Side-chain recognition between a minibinder and an A/B barrel protein

The target is a stress-response A/B barrel domain-containing protein from Eurotiales.

Target sequence: MPVYHIVLFHLKPEVTDTQIAEWSAMAKSQLGQVPGLLSIEANKPLPVSVSLTKGYDMALVAVLEGPEFVEGYSKYAASQAQAFRERLFDDTIAFDLQF

Starting minibinder sequence: SVEIMRVIREIKRFVAENKQNFSPRLLKKVEKMQRYIENGNLSAQGKGFFYLSVLALMLRGLDKGSEPYKQVVALKAKLDQALEDHEAAKRAAN

Modelled complex:
Amino acid sequence: MPVYHIVLFHLKPEVTDTQIAEWSAMAKSQLGQVPGLLSIEANKPLPVSVSLTKGYDMALVAVLEGPEFVEGYSKYAASQAQAFRERLFDDTIAFDLQF
Amino acid sequence: SVEIMRVIREIKRFVAENKQNFSPRLLKKVEKMQRYIENGNLSAQGKGFFYLSVLALMLRGLDKGSEPYKQVVALKAKLDQALEDHEAAKRAAN
Repeated sequence: MPVYHIVLFHLKPEVTDTQIAEWSAMAKSQLGQVPGLLSIEANKPLPVSVSLTKGYDMALVAVLEGPEFVEGYSKYAASQAQAFRERLFDDTIAFDLQF
Repeated sequence: SVEIMRVIREIKRFVAENKQNFSPRLLKKVEKMQRYIENGNLSAQGKGFFYLSVLALMLRGLDKGSEPYKQVVALKAKLDQALEDHEAAKRAAN
């Protein structure tokens, strides 16, 4: 059964739109390159939602083939994002749900 | 990196030597995942992370407390350690 792997990122104050776009492009480039990744989106919230995000103003939503891919993908993604995580994000929330 | 690949070879050997201990459905899934990981353009670390998925699949499908199950638990511990050591070495080099 597939999984939505959902990560919300709290951005540091100095983060620019160019840095966000670079991170988003890197995340999306994983499609076709990593086992069990069926789709991925990484974007800022819609303007209508910004007042409700509580500062978590960047999200990644990946669809994984099954729950057995969660640990491997999460560790892979964290490893790939190490430099971005240190520069861009001061907190993350992860949520995995099966559908 | 050398340590990660050594553990991966142990996992591949374990699968090859223990095919009779897997249901046909489990073996088919394990072999499909192995082919995907090996045919991809992943680093040793990347392959290591996705071999965690292979091990997770085996633990869900093997009889708990059986000898093959215990061997998979041990292989996971080895892979976790190799991945942790690699990450620590990367941070020390930075």

All structures and binding outcomes described here are computational predictions, and none has been measured.

Against the target, the binder mutation E87D makes for an essentially unchanged binder in the prediction. Glu87, in the binder's fourth helix, only grazes target Ser79 and Gln82, and the shorter aspartate keeps the charge but makes no lasting contact. So marginal a contact seems to contribute little. The starting design remains the baseline, the best design so far, from which each mutant is made and against which it is judged.

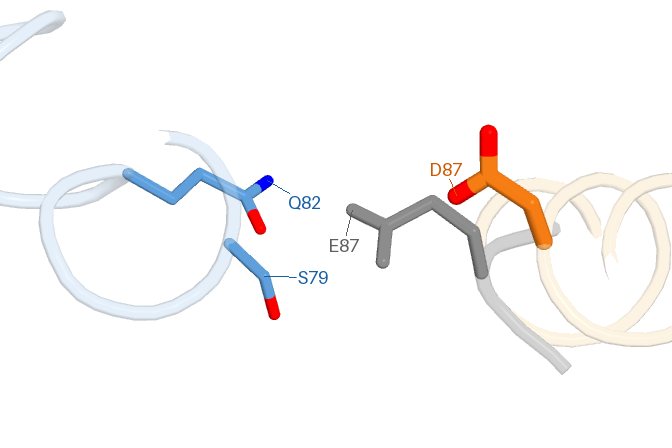
E87D is shown near target Ser79 and Gln82, with the old side chain in gray, the new one in orange and target residues in blue. These views use one predicted model apiece and draw its polar contacts as dashes; the discussion ignores those that don't recur across predictions.

The S53F mutant is predicted to form a far weaker complex than the baseline. Ser53, in the binder's third helix, hydrogen-bonds to the backbone of target Glu68 and rests against target Phe69. With phenylalanine there, the binder cannot be placed reliably on the target. A serine within reach of the opposing backbone probably leaves no room for a ring, and the mutation is dropped.

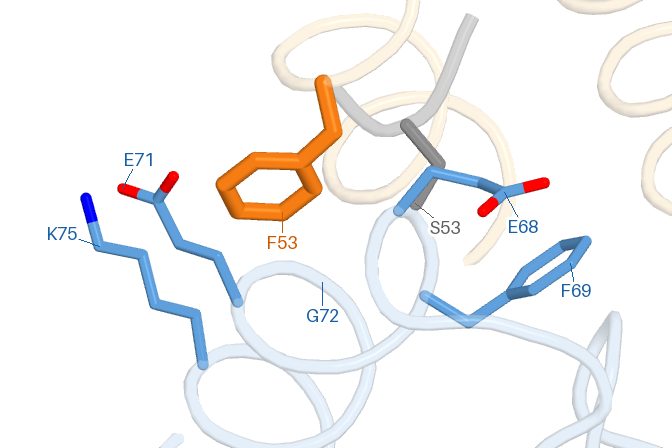
S53F is shown with target Glu68, Phe69, Glu71, Gly72 and Lys75.

The Y36L mutant shows improved predicted binding. Tyr36, in the binder's second helix, lies against target Pro35, whereas leucine meets target Phe69. Nearby, binder Lys32 gains a salt bridge to target Glu65, and binder Met33 reaches target Glu68. The smaller aliphatic side chain may let this helix settle more closely on the surface. Y36L becomes the baseline.

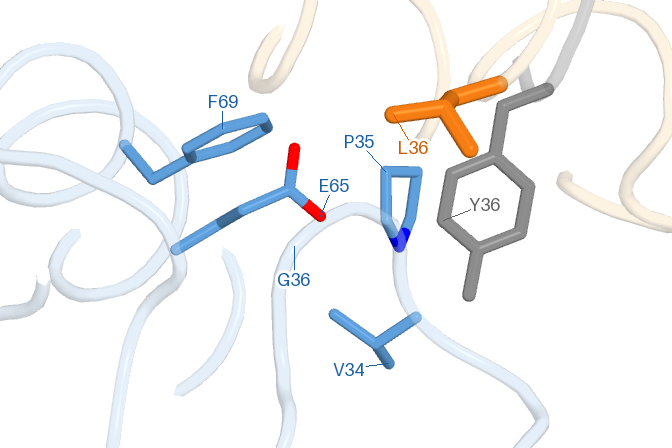
Y36L is shown with target Val34, Pro35, Glu65 and Phe69.

S53R+D80H makes for a far worse binder by computation. In the baseline, binder Ser53 hydrogen-bonds to the backbone of target Glu68, while binder Asp80, in the fourth helix, has no persistent partner. The mutant yields no dependable bound arrangement from which to read new contacts. Crowding by arginine would agree with the S53F result, but the two mutations are not separated here, and neither is kept.

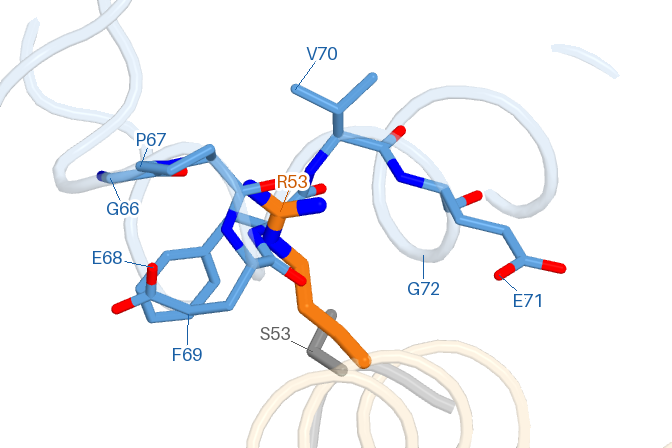
S53R, with the mutant laid onto the earlier design's pose, is shown beside target residues Gly66 through Gly72.

The S53V mutant is expected to bind far less tightly than the baseline. Valine lacks the hydroxyl that bonds to the backbone of target Glu68, and again the bound position becomes uncertain. Although only modestly larger than serine, it branches close to the main chain, where a clash is hard to relieve. Added bulk, the missing hydroxyl or both could explain the loss, and the binder keeps Ser53.

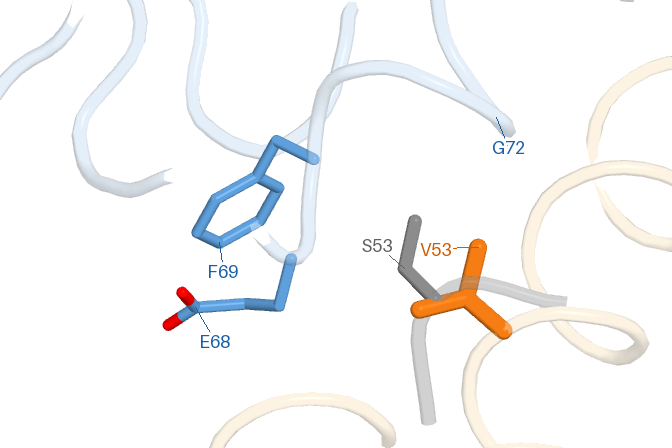
S53V is shown with target Glu68, Phe69 and Gly72.

The F49Y mutant shows about the same modelled binding as the baseline. Phe49, in the binder's third helix, lies across target Lys75, Tyr76 and Ser79, and tyrosine covers the same residues. The ring they share appears to do the work, with the added hydroxyl tolerated but bringing no evident benefit. Phenylalanine stays.

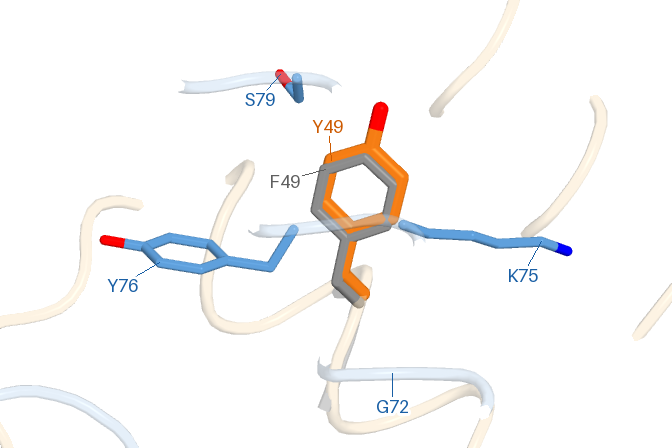
F49Y is shown with target Gly72, Lys75, Tyr76 and Ser79.

Against the target, L42R+K76E is predicted to make a far worse binder. Leu42, in a binder loop, sits against target Pro35 and Tyr76, and Lys76, in the binder's fourth helix, just brushes target Glu71. No trustworthy complex emerges for the mutant. Arginine brings a charge to a largely nonpolar contact, and glutamate puts a negative charge near an acidic target residue. Either could be responsible, and both are discarded.

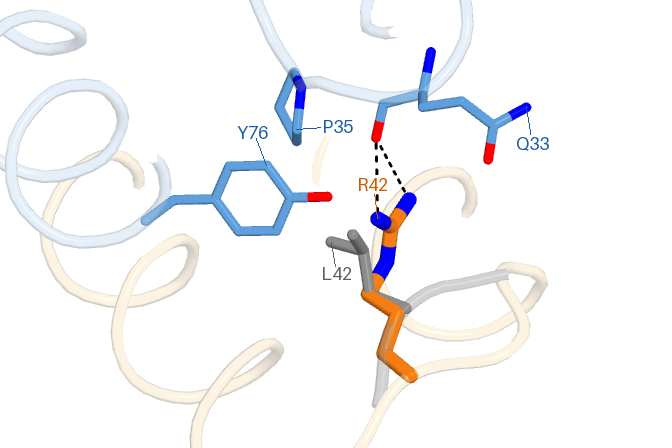
L42R is shown with target Gln33, Pro35 and Tyr76.

The complex with the M33A mutant is computed to be tighter than that with the baseline. Met33, in the binder's second helix, presses on target Glu68 and Phe69, while alanine only skims target Pro35. The third helix takes over the vacated surface, with binder Ala56 meeting target Glu68 and binder Leu57 meeting both Glu68 and Phe69. In exchange, binder Leu42 and Phe50 lose contact with target Pro35 and Tyr73 respectively, and binder Gln45 loses its hydrogen bond to target Ser79. The long methionine may hold its neighbours off the target even while making contacts of its own. M33A joins Y36L in the baseline.

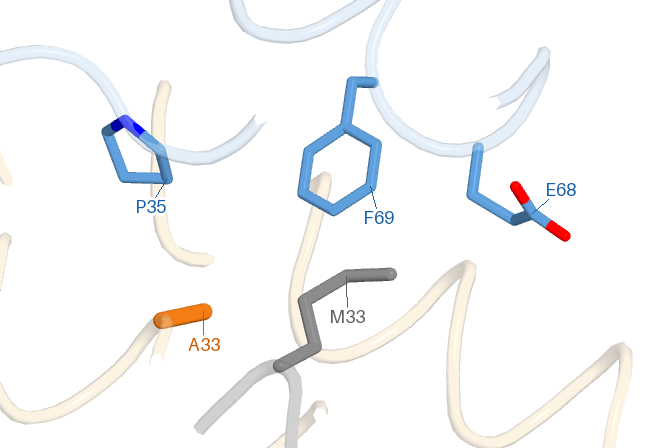
M33A is shown with target Pro35, Glu68 and Phe69.

The L36M mutant shows little change in predicted binding. In the present baseline, binder Leu36 rests on target Pro35, and methionine does likewise. The nonpolar proline ring seems equally well served by either of these similarly sized hydrophobic side chains, and leucine is retained.

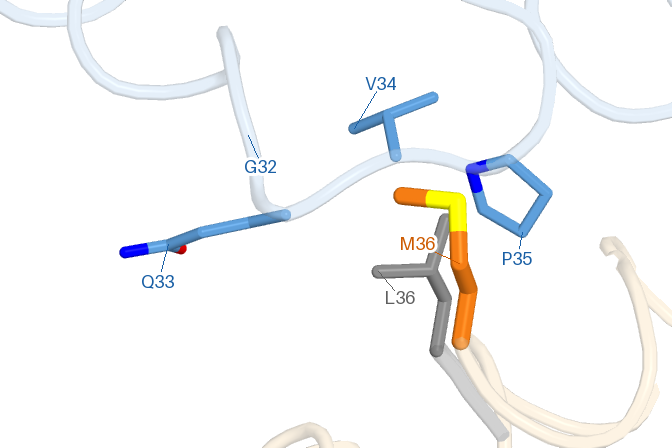
L36M is shown with target Gly32, Gln33, Val34 and Pro35.

F49L makes for a worse binder in the prediction. Leucine keeps the contacts of binder Phe49 with target Lys75 and Tyr76 but no longer reaches Ser79. Binder Ser53 regains a hydrogen bond to the backbone of target Glu68, absent from the present baseline, yet this does not make up the difference. A broad, flat ring probably covers this stretch of target helix better than a shorter branched chain, so the mutation is set aside.

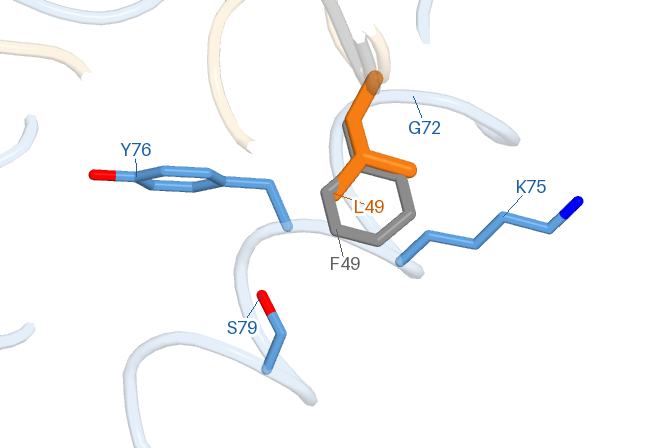
F49L is shown with target Gly72, Lys75, Tyr76 and Ser79.

The L36M+F49I mutant is predicted to bind far less tightly than the baseline. Binder Met36 adds target Gly32 and Val34 to the Pro35 contact that leucine makes. Binder Ile49 keeps target Lys75 and Tyr76 but trades Ser79 for Gly72, and binder Leu52 picks up target Lys75. Because L36M alone is about neutral, the likelier cause is F49I, which removes the ring as F49L does and adds a branch near the backbone. A longer list of contacts need not mean a better fit, and neither mutation is carried forward.

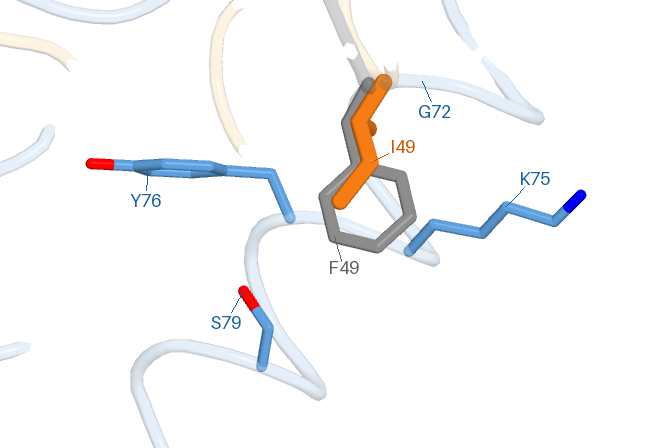
F49I is shown with target Gly72, Lys75, Tyr76 and Ser79.

The L52V mutant shows reduced predicted binding. Leu52, in the binder's third helix, leans on target Glu71, and valine touches both Glu71 and Gly72. Binder Gln45 recovers its hydrogen bond to target Ser79, while binder Phe50 loses contact with target Gly72. These exchanges do not clearly explain the decline, though the shorter valine may fill the space between the helices less completely. The baseline keeps leucine.

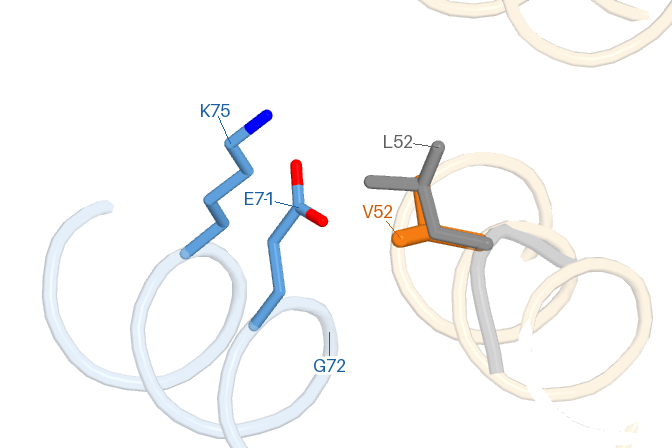
L52V is shown with target Glu71, Gly72 and Lys75.

Against the target, L52I makes for a binder predicted to be about as good as the baseline. Like valine, isoleucine adds target Gly72 to the Glu71 contact, with the same gain at binder Gln45 and loss at binder Phe50. In addition, binder Leu42 leaves target Tyr76, and binder Lys76 approaches the like-charged target Lys75. Isoleucine branches as valine does but has the volume of leucine, which suggests that size matters more than branching here. The baseline is unchanged.

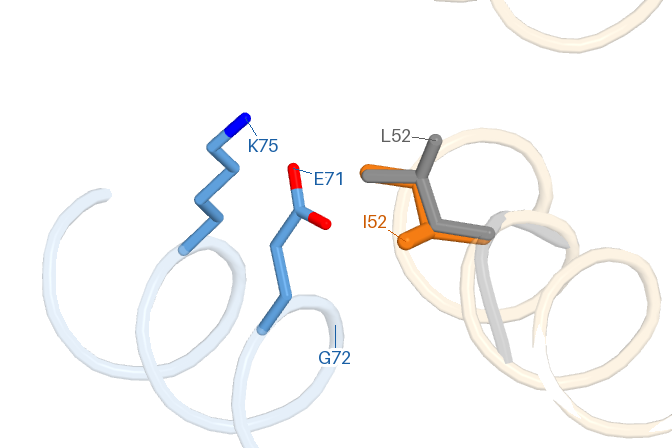
L52I is shown with target Glu71, Gly72 and Lys75.

The G65D mutant is modelled as binding about as tightly as the baseline. Position 65 lies in a binder loop, where neither glycine nor aspartate makes sustained contact with the target. A new contact between binder Leu52 and target Gly72 has no evident effect, and the mutation is not adopted.

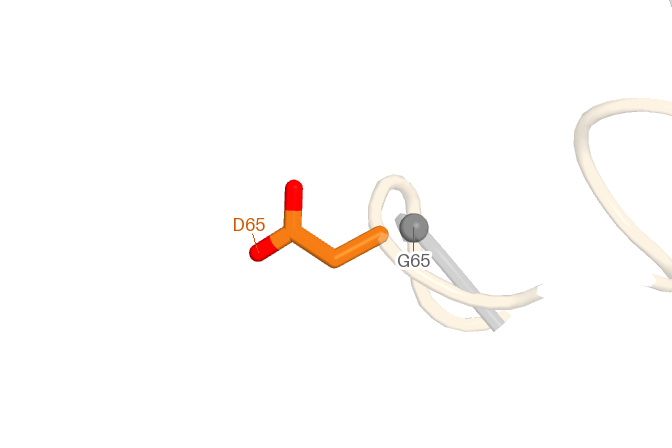
G65D is shown with no target residue close enough to be drawn.

The L42H mutant shows improved computed binding. Binder Leu42 makes a nonpolar contact with target Tyr76, whereas histidine hydrogen-bonds to the backbone of target Gln33. Binder Leu52 gains target Gly72 as binder Phe50 loses it, and the salt bridge from binder Lys32 to target Glu65 disappears. Loops often leave backbone groups free to pair, and the gain plausibly comes from a polar ring that can engage one as leucine cannot. L42H enters the baseline alongside M33A and Y36L.

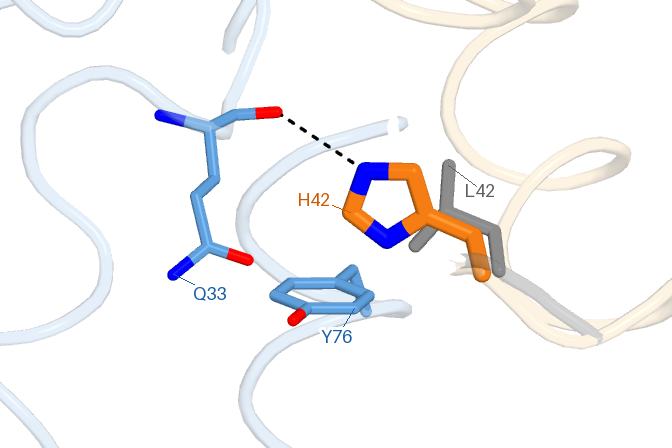
L42H is shown with target Gln33 and Tyr76.

L36I+F50L makes for a better binder in the prediction. Binder Ile36 touches target Gln33, Val34 and Pro35, as Leu36 does in the baseline, and Leu50, in the binder's third helix, keeps the contacts of phenylalanine with target Val34, Pro35 and Tyr76. The differences appear around them. Binder Lys32 regains its salt bridge to target Glu65, binder Asn41 forms a backbone hydrogen bond to target Gln33, and binder His42 adds a hydrogen bond to target Tyr76. A more compact hydrophobic cluster may let these polar groups meet, although neither mutation can be credited alone. Both pass into the baseline.

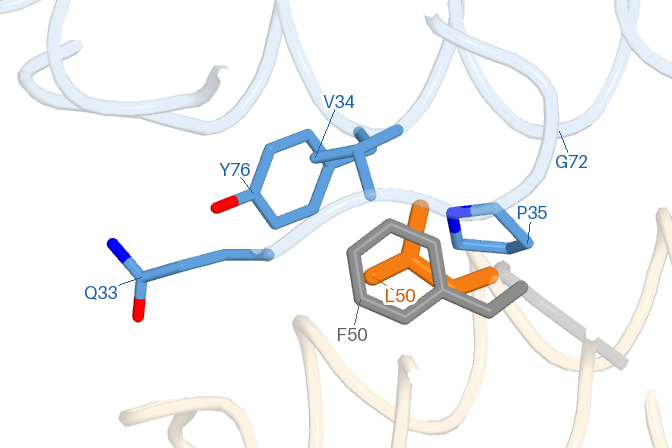
F50L is shown with target Gln33, Val34, Pro35, Gly72 and Tyr76.

The complex with the R60K mutant is expected to be about as tight as that with the baseline. Arg60, in the binder's third helix, lies against target Glu68 and forms a salt bridge with it, and lysine does both as well. A long, positively charged side chain of either kind seems sufficient, and arginine stays.

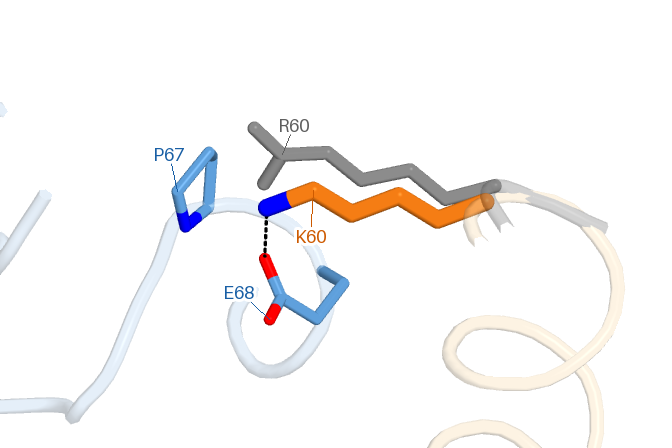
R60K is shown with target Pro67 and Glu68.

The K12Q mutant shows essentially unchanged predicted binding. Neither lysine nor glutamine at this position in the binder's first helix holds any steady contact with the target, which is probably why removing the charge matters so little. The mutation is not kept.

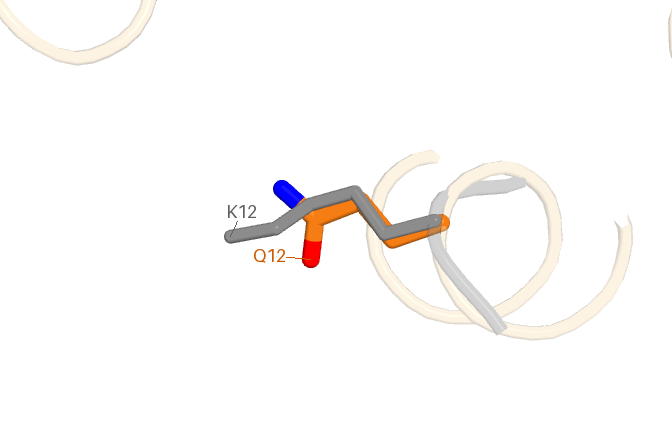
K12Q is shown with no target residue near enough to appear.

The best design of the series differs from the start by M33A+Y36I+L42H+F50L. It is predicted to bind far better than the starting design, and its interface is modelled with confidence.

Final minibinder sequence: SVEIMRVIREIKRFVAENKQNFSPRLLKKVEKAQRIIENGNHSAQGKGFLYLSVLALMLRGLDKGSEPYKQVVALKAKLDQALEDHEAAKRAAN

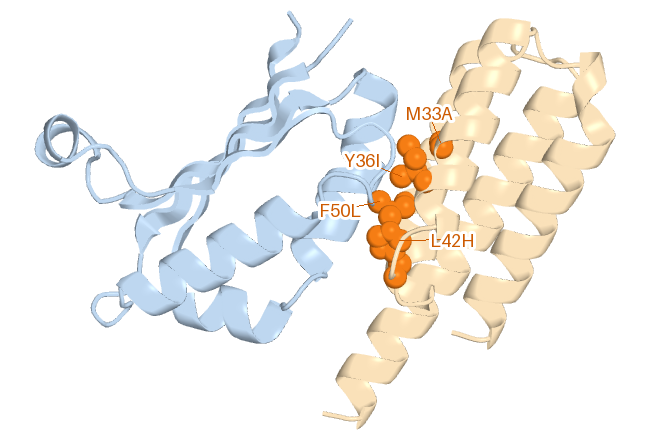
The whole final complex is shown with the target in pale blue, the binder in pale orange and the side chains that differ from the start as orange spheres.

The predictions favor a binder that covers two neighbouring features of the target, the loop from Gln33 to Pro35 and the helical surface from Glu68 to Ser79. Over the loop they favor medium-sized aliphatic side chains, with binder Ile36 and Leu50 the best pair tried, and a histidine at binder position 42 that hydrogen-bonds to the target's Gln33 backbone and Tyr76. A small residue at binder position 33 is preferred to methionine, apparently because it lets binder Ala56 and Leu57 close onto the target around Glu68 and Phe69.

Along the helical surface, the predictions favor an aromatic ring at binder position 49, either phenylalanine or tyrosine, to span target Lys75, Tyr76 and Ser79. They also favor the volume of leucine or isoleucine at binder position 52, and serine at 53. That serine rests on target Phe69 in the final complex without its earlier hydrogen bond, so its small size may be the main requirement. Binder Lys32, Arg60 and Lys76 pair with target Glu65, Glu68 and Glu71 respectively, though no mutant isolates the worth of these salt bridges. The changes to avoid, on these predictions, are a larger side chain at binder position 53, an aliphatic one at 49, shortening to valine at 52, and the combination of arginine at 42 with glutamate at 76.